The starting design is an antibody Fv that sits on a putative tail protein from an unclassified Caudoviricetes virus, touching it almost entirely through the heavy chain. All structures here are modelled rather than measured, so every effect on binding is a prediction.

Target sequence: MKSKTITLPQPMMIDGKEQAEITINEPNIAAMQGLEMSGIIRGDITQLMILIPKITEISSADLNKISFANMAALSLGVTGFLG

Starting design: VH: QVQLQESGPGLVKPSETLSLTCTVSGGSISNSLYFWGWIRQPPGKGLEWIGSIYYNGFKFYNPSLKSRVTISVDTSKNQFSLKMNSMTAADTAVYYCARQRADEVGGKIFMGPGYADYWGQGTLVTVSS VL: QSALTQPPSVSGAPGQRVAISCTGSSANIGPDTGVHWYQQLPRTAPKLLIYGNDERPSGVPDRFSGSQSGTSASLVITGLQPEDEADYFCQSDVKSTYSAVFGTGTKVTVL

The prefixes H: and L: mark the binder's heavy and light chains, each numbered sequentially, and target residues have no prefix. CDR-H1 lies against I40 to G43, T79 and G83, while CDR-H2 covers the helical surface from F68 to L76. CDR-H3 reaches from that helix to the strand around K4 and T5, and CDR-L3 meets P9.

H:M111, in CDR-H3, rests against P9 and A73. With H:M111R, would the binder hold the target more firmly? No, it is predicted to hold far less firmly. The design finds no reliable placement, probably because a charged side chain is costly to bury against these nonpolar residues. Methionine stays.

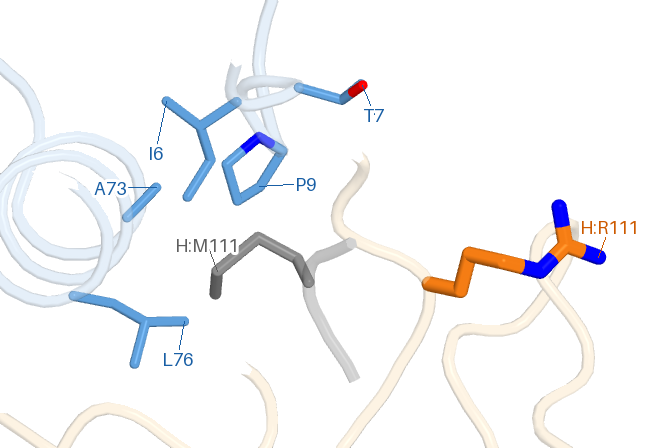
H:M111R laid onto the earlier pose near P9 and A73, with the old side chain gray, the new one orange and target residues blue. Here and below, any dashes link polar atoms that lie close in one sampled model; the text counts only contacts that most of the models share.

H:S32, in CDR-H1, touches T79, shares a backbone hydrogen bond with I41, and bonds through its hydroxyl to the backbone of I40, I41 and G43. Might H:S32A be expected to bind more poorly? No, it is predicted to bind better, and it becomes the working design on which further mutations are made. Alanine keeps the I41 backbone bond and the T79 contact, and its own backbone now bonds to T79. The hydroxyl's bonds may not have repaid the cost of taking it out of water.

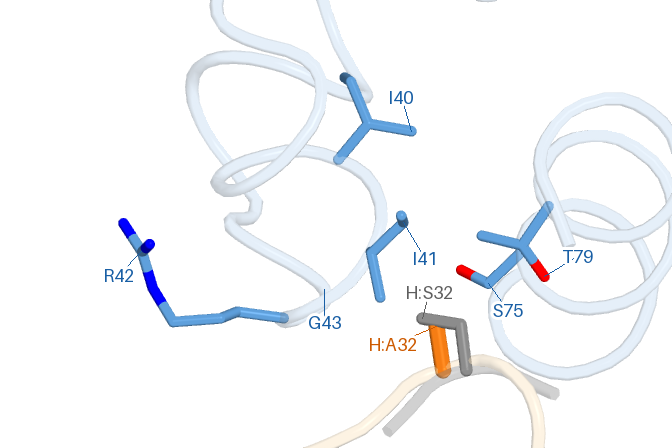
H:S32A beside I40, I41, G43 and T79.

The ring of H:Y54, in CDR-H2, lies across A72, S75 and L76. How does H:Y54I affect recognition of the target? Predicted recognition suffers badly, and tyrosine stays. No convincing complex emerges, which suggests that a shorter, branched side chain cannot cover the helix as the flat ring does.

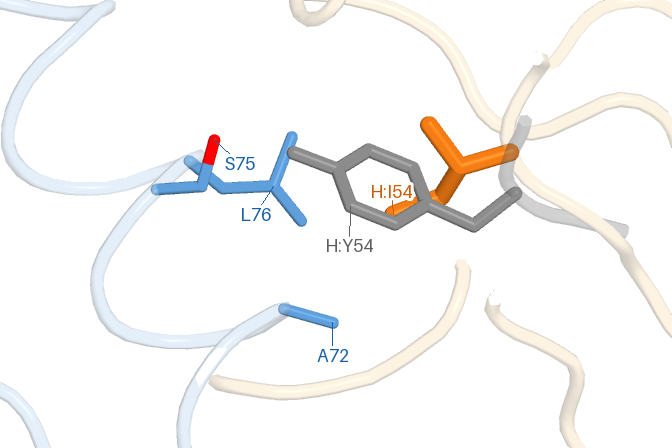
H:Y54I beside A72, S75 and L76.

Is H:Y54S, which puts a small hydroxyl-bearing residue in place of that same ring, neutral for binding? No, it is computed to be very detrimental and is discarded. The binding geometry is again uncertain. Apparently neither hydrophobicity nor a hydroxyl alone can stand in for tyrosine.

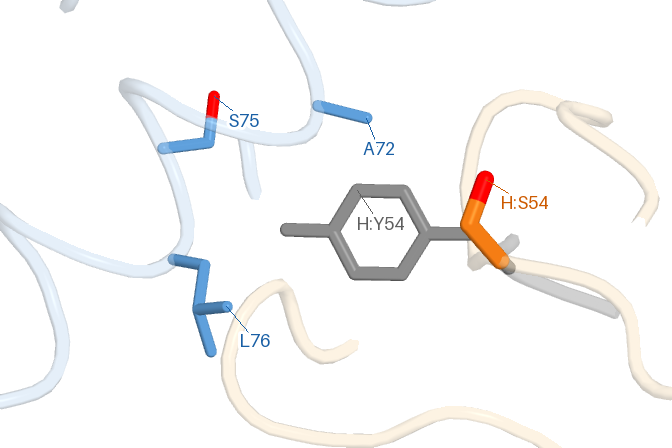
H:Y54S with A72, S75 and L76.

H:A32 sits against I41 and T79, while H:N56 in CDR-H2 only grazes F68 and A72. Would H:A32V together with H:N56S give a firmer hold? No, the modelled hold is far weaker, and neither is kept. The design cannot be placed with confidence. Valine may crowd a close backbone approach, but its effect cannot be separated from that of serine.

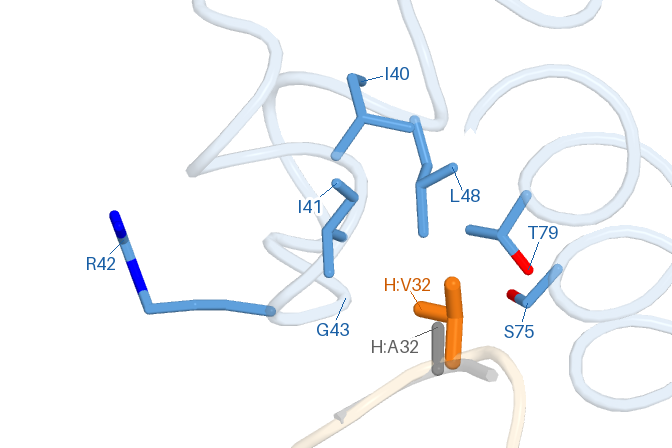
H:A32V laid onto the earlier pose near I41, G43 and T79.

H:Y54 covers the helix at A72, S75 and L76, and H:I109 in CDR-H3 contacts K4, I6 and G77 while pairing with the backbone of T5. Might H:Y54G with H:I109V bind more poorly? Yes, much poorer binding is expected, and both are dropped. No dependable pose is found. Losing the ring could be enough, as the other replacements of H:Y54 suggest, so this says little about valine.

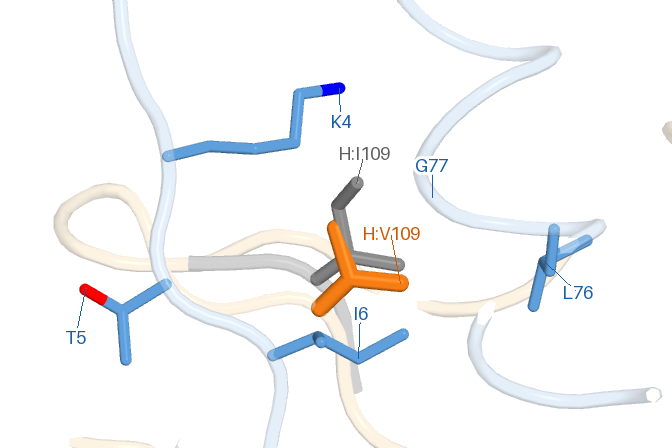
H:I109V among K4, T5, I6 and G77.

H:L33, in CDR-H1, leans on T79 and G83. What does H:L33T do to recognition? Predicted recognition is essentially the same, so the working design keeps leucine. Threonine only brushes I41, L76 and T79, and H:A32 loses its packing against T79. Leucine's contacts here therefore seem to contribute little.

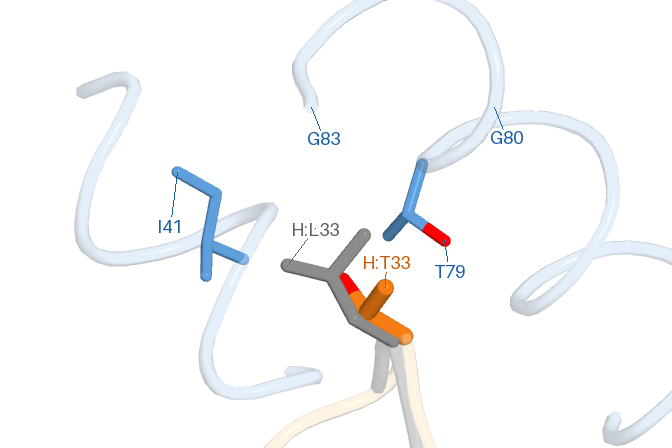
H:L33T near I41, T79 and G83.

While H:L33 meets T79 and G83, H:A102 in CDR-H3 touches L76. Is the combination of H:L33R and H:A102P neutral? No, it is predicted to be beneficial, and both enter the working design. Arginine lies against T79 and hydrogen-bonds to the backbone of G83, while proline keeps the L76 contact. The new bond may help, as may proline's stiffening of the loop, but this design cannot divide the credit.

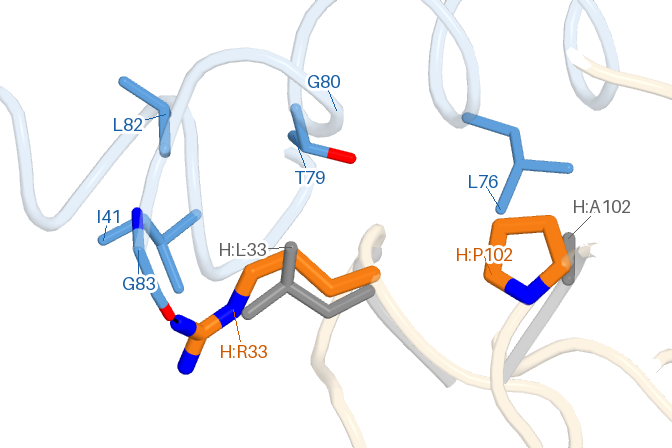
H:L33R and H:A102P with L76, T79 and G83.

H:K108, in CDR-H3, forms a salt bridge with E21. Would H:K108R make the binder hold on more firmly? No, it is predicted to hold about as firmly as before, and lysine stays. Arginine makes the same bridge, so either positive group appears to serve.

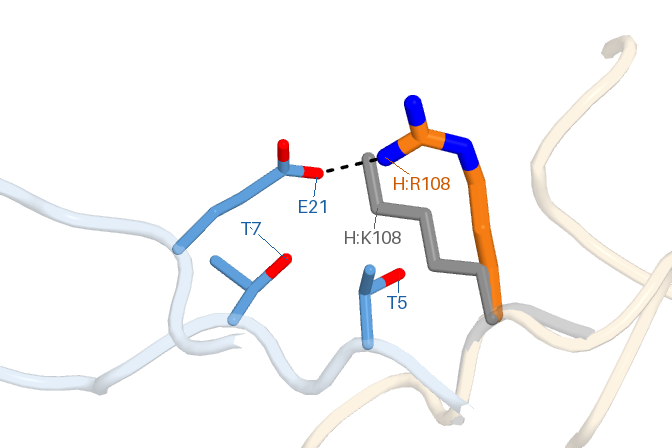
H:K108R near T5, T7 and E21.

H:S30, in CDR-H1, hydrogen-bonds to the backbone of R42, and H:R33 engages T79 and G83. Should H:S30D with the reversion H:R33L be expected to bind more poorly? Yes, far poorer binding is predicted, and the pair is set aside. Aspartate hardly reaches R42, while leucine contacts I41, T79 and G83 without arginine's hydrogen bond. Charged aspartate cannot donate a bond to a backbone carbonyl as serine can, but either mutation could account for the loss.

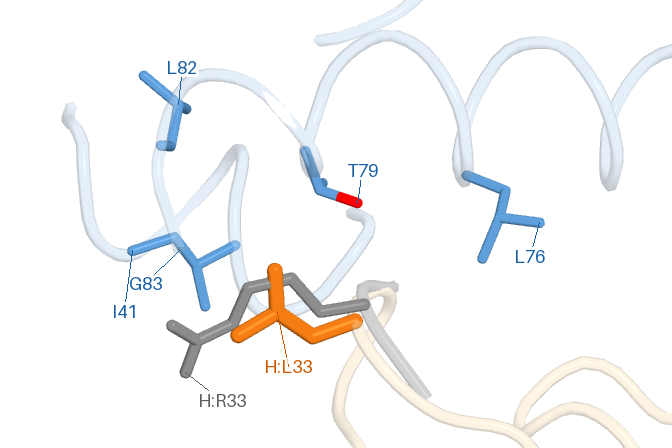
H:R33L beside I41, T79 and G83.

H:G107, in CDR-H3, pairs backbone to backbone with T5. What is the effect of H:G107D on recognition? Predicted recognition improves, and aspartate joins the working design. The T5 bond persists and no new contact appears, so the contacts do not explain the gain. A negative charge near K4 is one possible contributor.

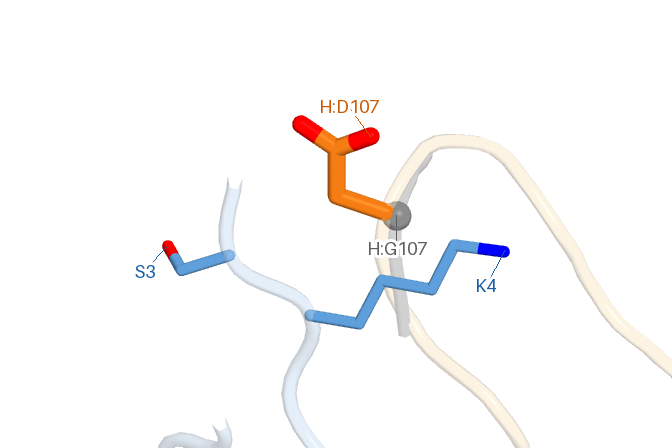
H:G107D next to S3 and K4.

H:A32 bonds through its backbone to I41 and T79. Is H:A32Y neutral as far as binding goes? No, it is predicted to be strongly detrimental, and alanine stays. The design has no well-defined position on the target. A backbone this close to the surface probably leaves no room for a ring, which also fits the earlier design containing H:A32V.

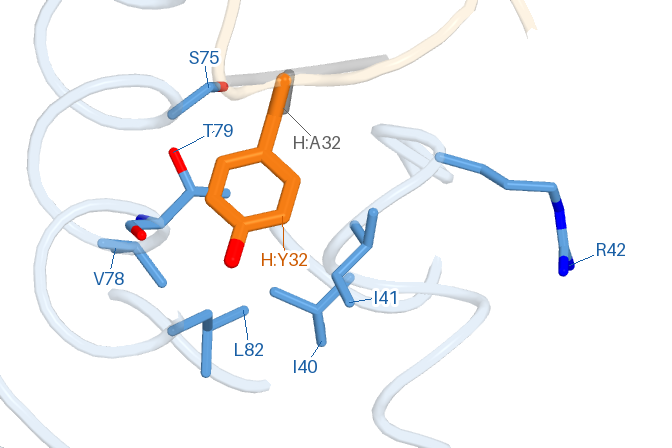
H:A32Y laid onto the earlier pose among I40, I41, S75 and T79.

H:P102 rests on L76. Would the hold be firmer with H:P102L? No, it is computed to be far less firm, so proline remains. Leucine still touches L76, but H:Y54 loses a hydrogen bond to the L76 backbone, and H:R101 loses its bond to the G83 backbone. The bulkier, less constrained residue seems to unsettle its neighbours.

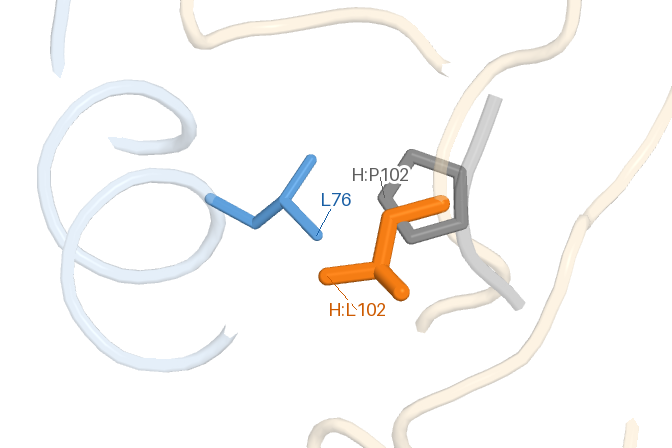
H:P102L against L76.

In the working design, H:S30 bonds to the R42 backbone and H:R33 lies against T79. Might H:S30N with H:R33L bind more poorly? Yes, poorer binding is expected, and neither is carried forward. Asparagine only skims R42, leucine meets I41, T79 and G83, and H:R101 loses its G83 bond. New contacts with F68 from H:N56 and H:F58 apparently do not make up for the missing hydrogen bonds, though the blame again cannot be assigned to either mutation.

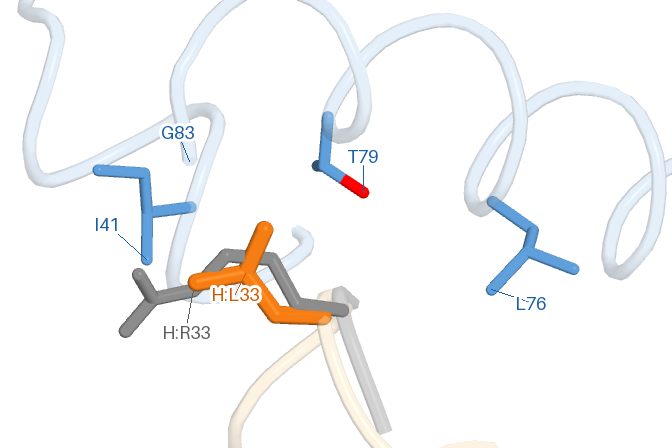
H:R33L with I41, L76, T79 and G83.

How does recognition respond to H:P102V, which puts a compact, branched side chain where proline meets L76? Modelled recognition suffers greatly, and proline is retained. Valine keeps the contact and H:M111 now reaches L76 too, but H:Y54 again loses its hydrogen bond there. Since leucine and valine both fare badly, proline's backbone constraint or ring shape probably matters more than hydrophobic contact alone.

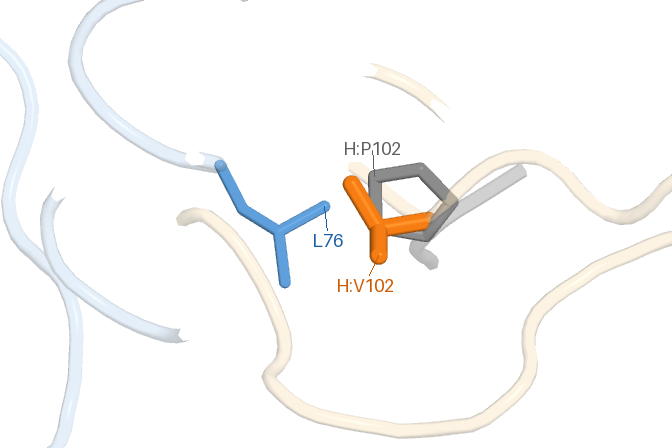
H:P102V against L76.

L:Y98, in CDR-L3, makes only glancing contact with L8 and P9 of the target. Is L:Y98M a neutral mutation? No, it is predicted to be beneficial, and the working design takes it up. Methionine settles against P9. In CDR-H3, H:D107 now touches K4, H:F110 touches T7, and H:I109 pairs with the T7 backbone. In exchange, H:I109 leaves K4 and G77, and H:A32 loses its bond to T79. The flexible side chain may let CDR-H3 align more closely with the strand.

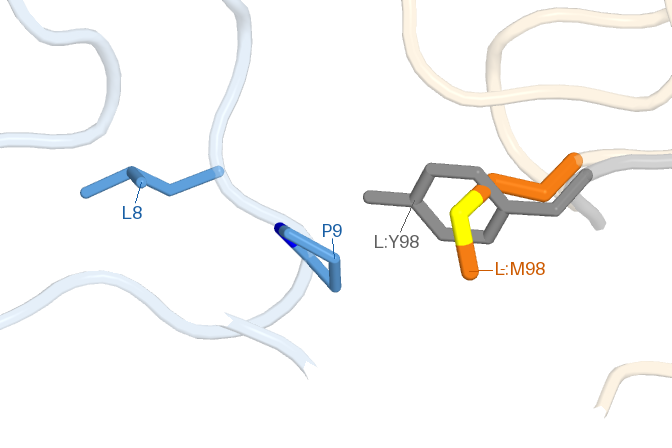
L:Y98M beside target residues L8 and P9.

H:F58, in CDR-H2, now spans P9, A69 and A72. Would H:F58I hold the target more firmly? No, a weaker hold is predicted, and phenylalanine stays. Isoleucine touches F68 and A69 instead. H:N56 loses its bond to the F68 backbone, H:D107 leaves K4, and H:I109 trades I6 for K4, although H:A32 regains its contacts with T79. The ring's reach probably helps to bridge the helix and the P9 loop.

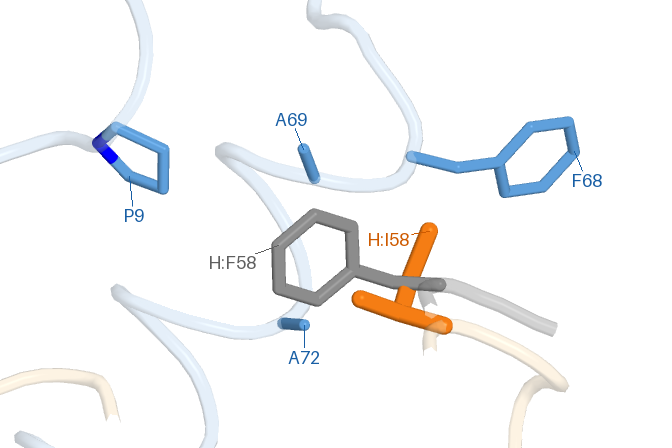
H:F58I among P9, F68, A69 and A72.

H:F110, in CDR-H3, lies against T7. Might H:F110L be expected to bind more poorly? Yes, poorer binding is predicted, and the mutation is dropped. Leucine makes no lasting contact with the target. H:I109 loses its T7 backbone bond and returns to K4 and G77, H:F58 leaves P9, H:D107 leaves K4, and H:A32 regains its T79 bond. This largely undoes the rearrangement seen with L:Y98M, suggesting that the ring supports the strand pairing.

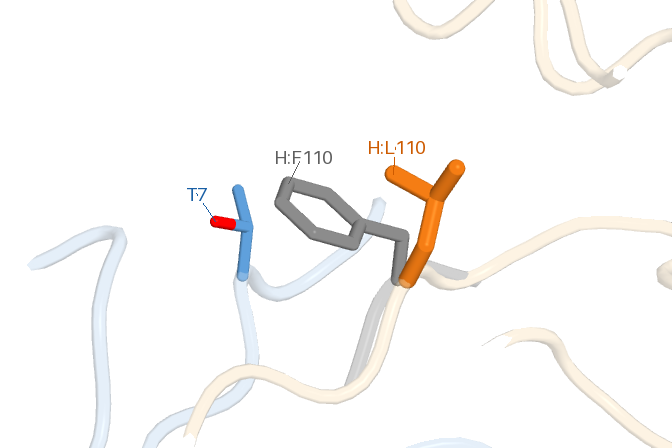
H:F110L next to T7.

The best design overall carries H:S32A, H:L33R, H:A102P, H:G107D and L:Y98M. It is predicted to bind far better than the starting design, and its interface is modelled with confidence.

Final design: VH: QVQLQESGPGLVKPSETLSLTCTVSGGSISNARYFWGWIRQPPGKGLEWIGSIYYNGFKFYNPSLKSRVTISVDTSKNQFSLKMNSMTAADTAVYYCARQRPDEVGDKIFMGPGYADYWGQGTLVTVSS VL: QSALTQPPSVSGAPGQRVAISCTGSSANIGPDTGVHWYQQLPRTAPKLLIYGNDERPSGVPDRFSGSQSGTSASLVITGLQPEDEADYFCQSDVKSTMSAVFGTGTKVTVL

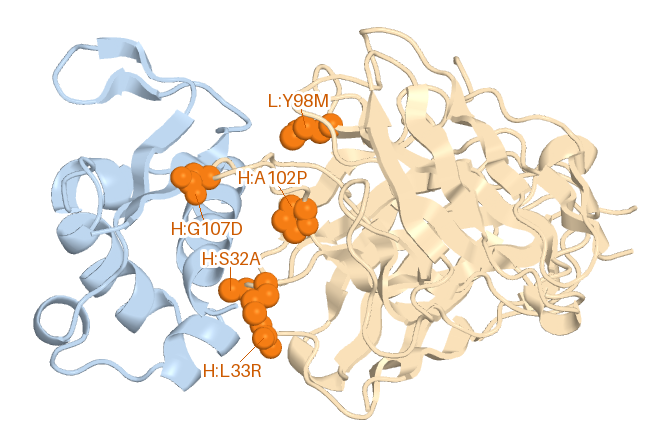
The whole final complex, with the target pale blue, the binder pale orange and the side chains that differ from the start as orange spheres.

The predictions favor a binder that covers the target's largely nonpolar helical face while pairing with the neighbouring strand. On the helix, they favor tyrosine at H:54 over A72, S75 and L76, phenylalanine at H:58, and proline at H:102. Along the strand, H:D107 and H:I109 supply backbone bonds to T5 and T7, supported by the ring of H:F110. H:E104 complements K4, and either lysine or arginine at H:108 complements E21. Around P9, flexible nonpolar methionines suit both H:111 and L:98. In CDR-H1, a small alanine is preferred at H:32, along with H:S30 and H:R33, whose separate contributions remain unresolved.

The predictions argue against bulk at H:32, arginine at H:111, leucine or valine at H:102, and removing the rings at H:54, H:58 or H:110. They also favor judging a side chain by what happens around it, since a replacement can keep its own contact while its neighbours lose their hydrogen bonds to the target's backbone.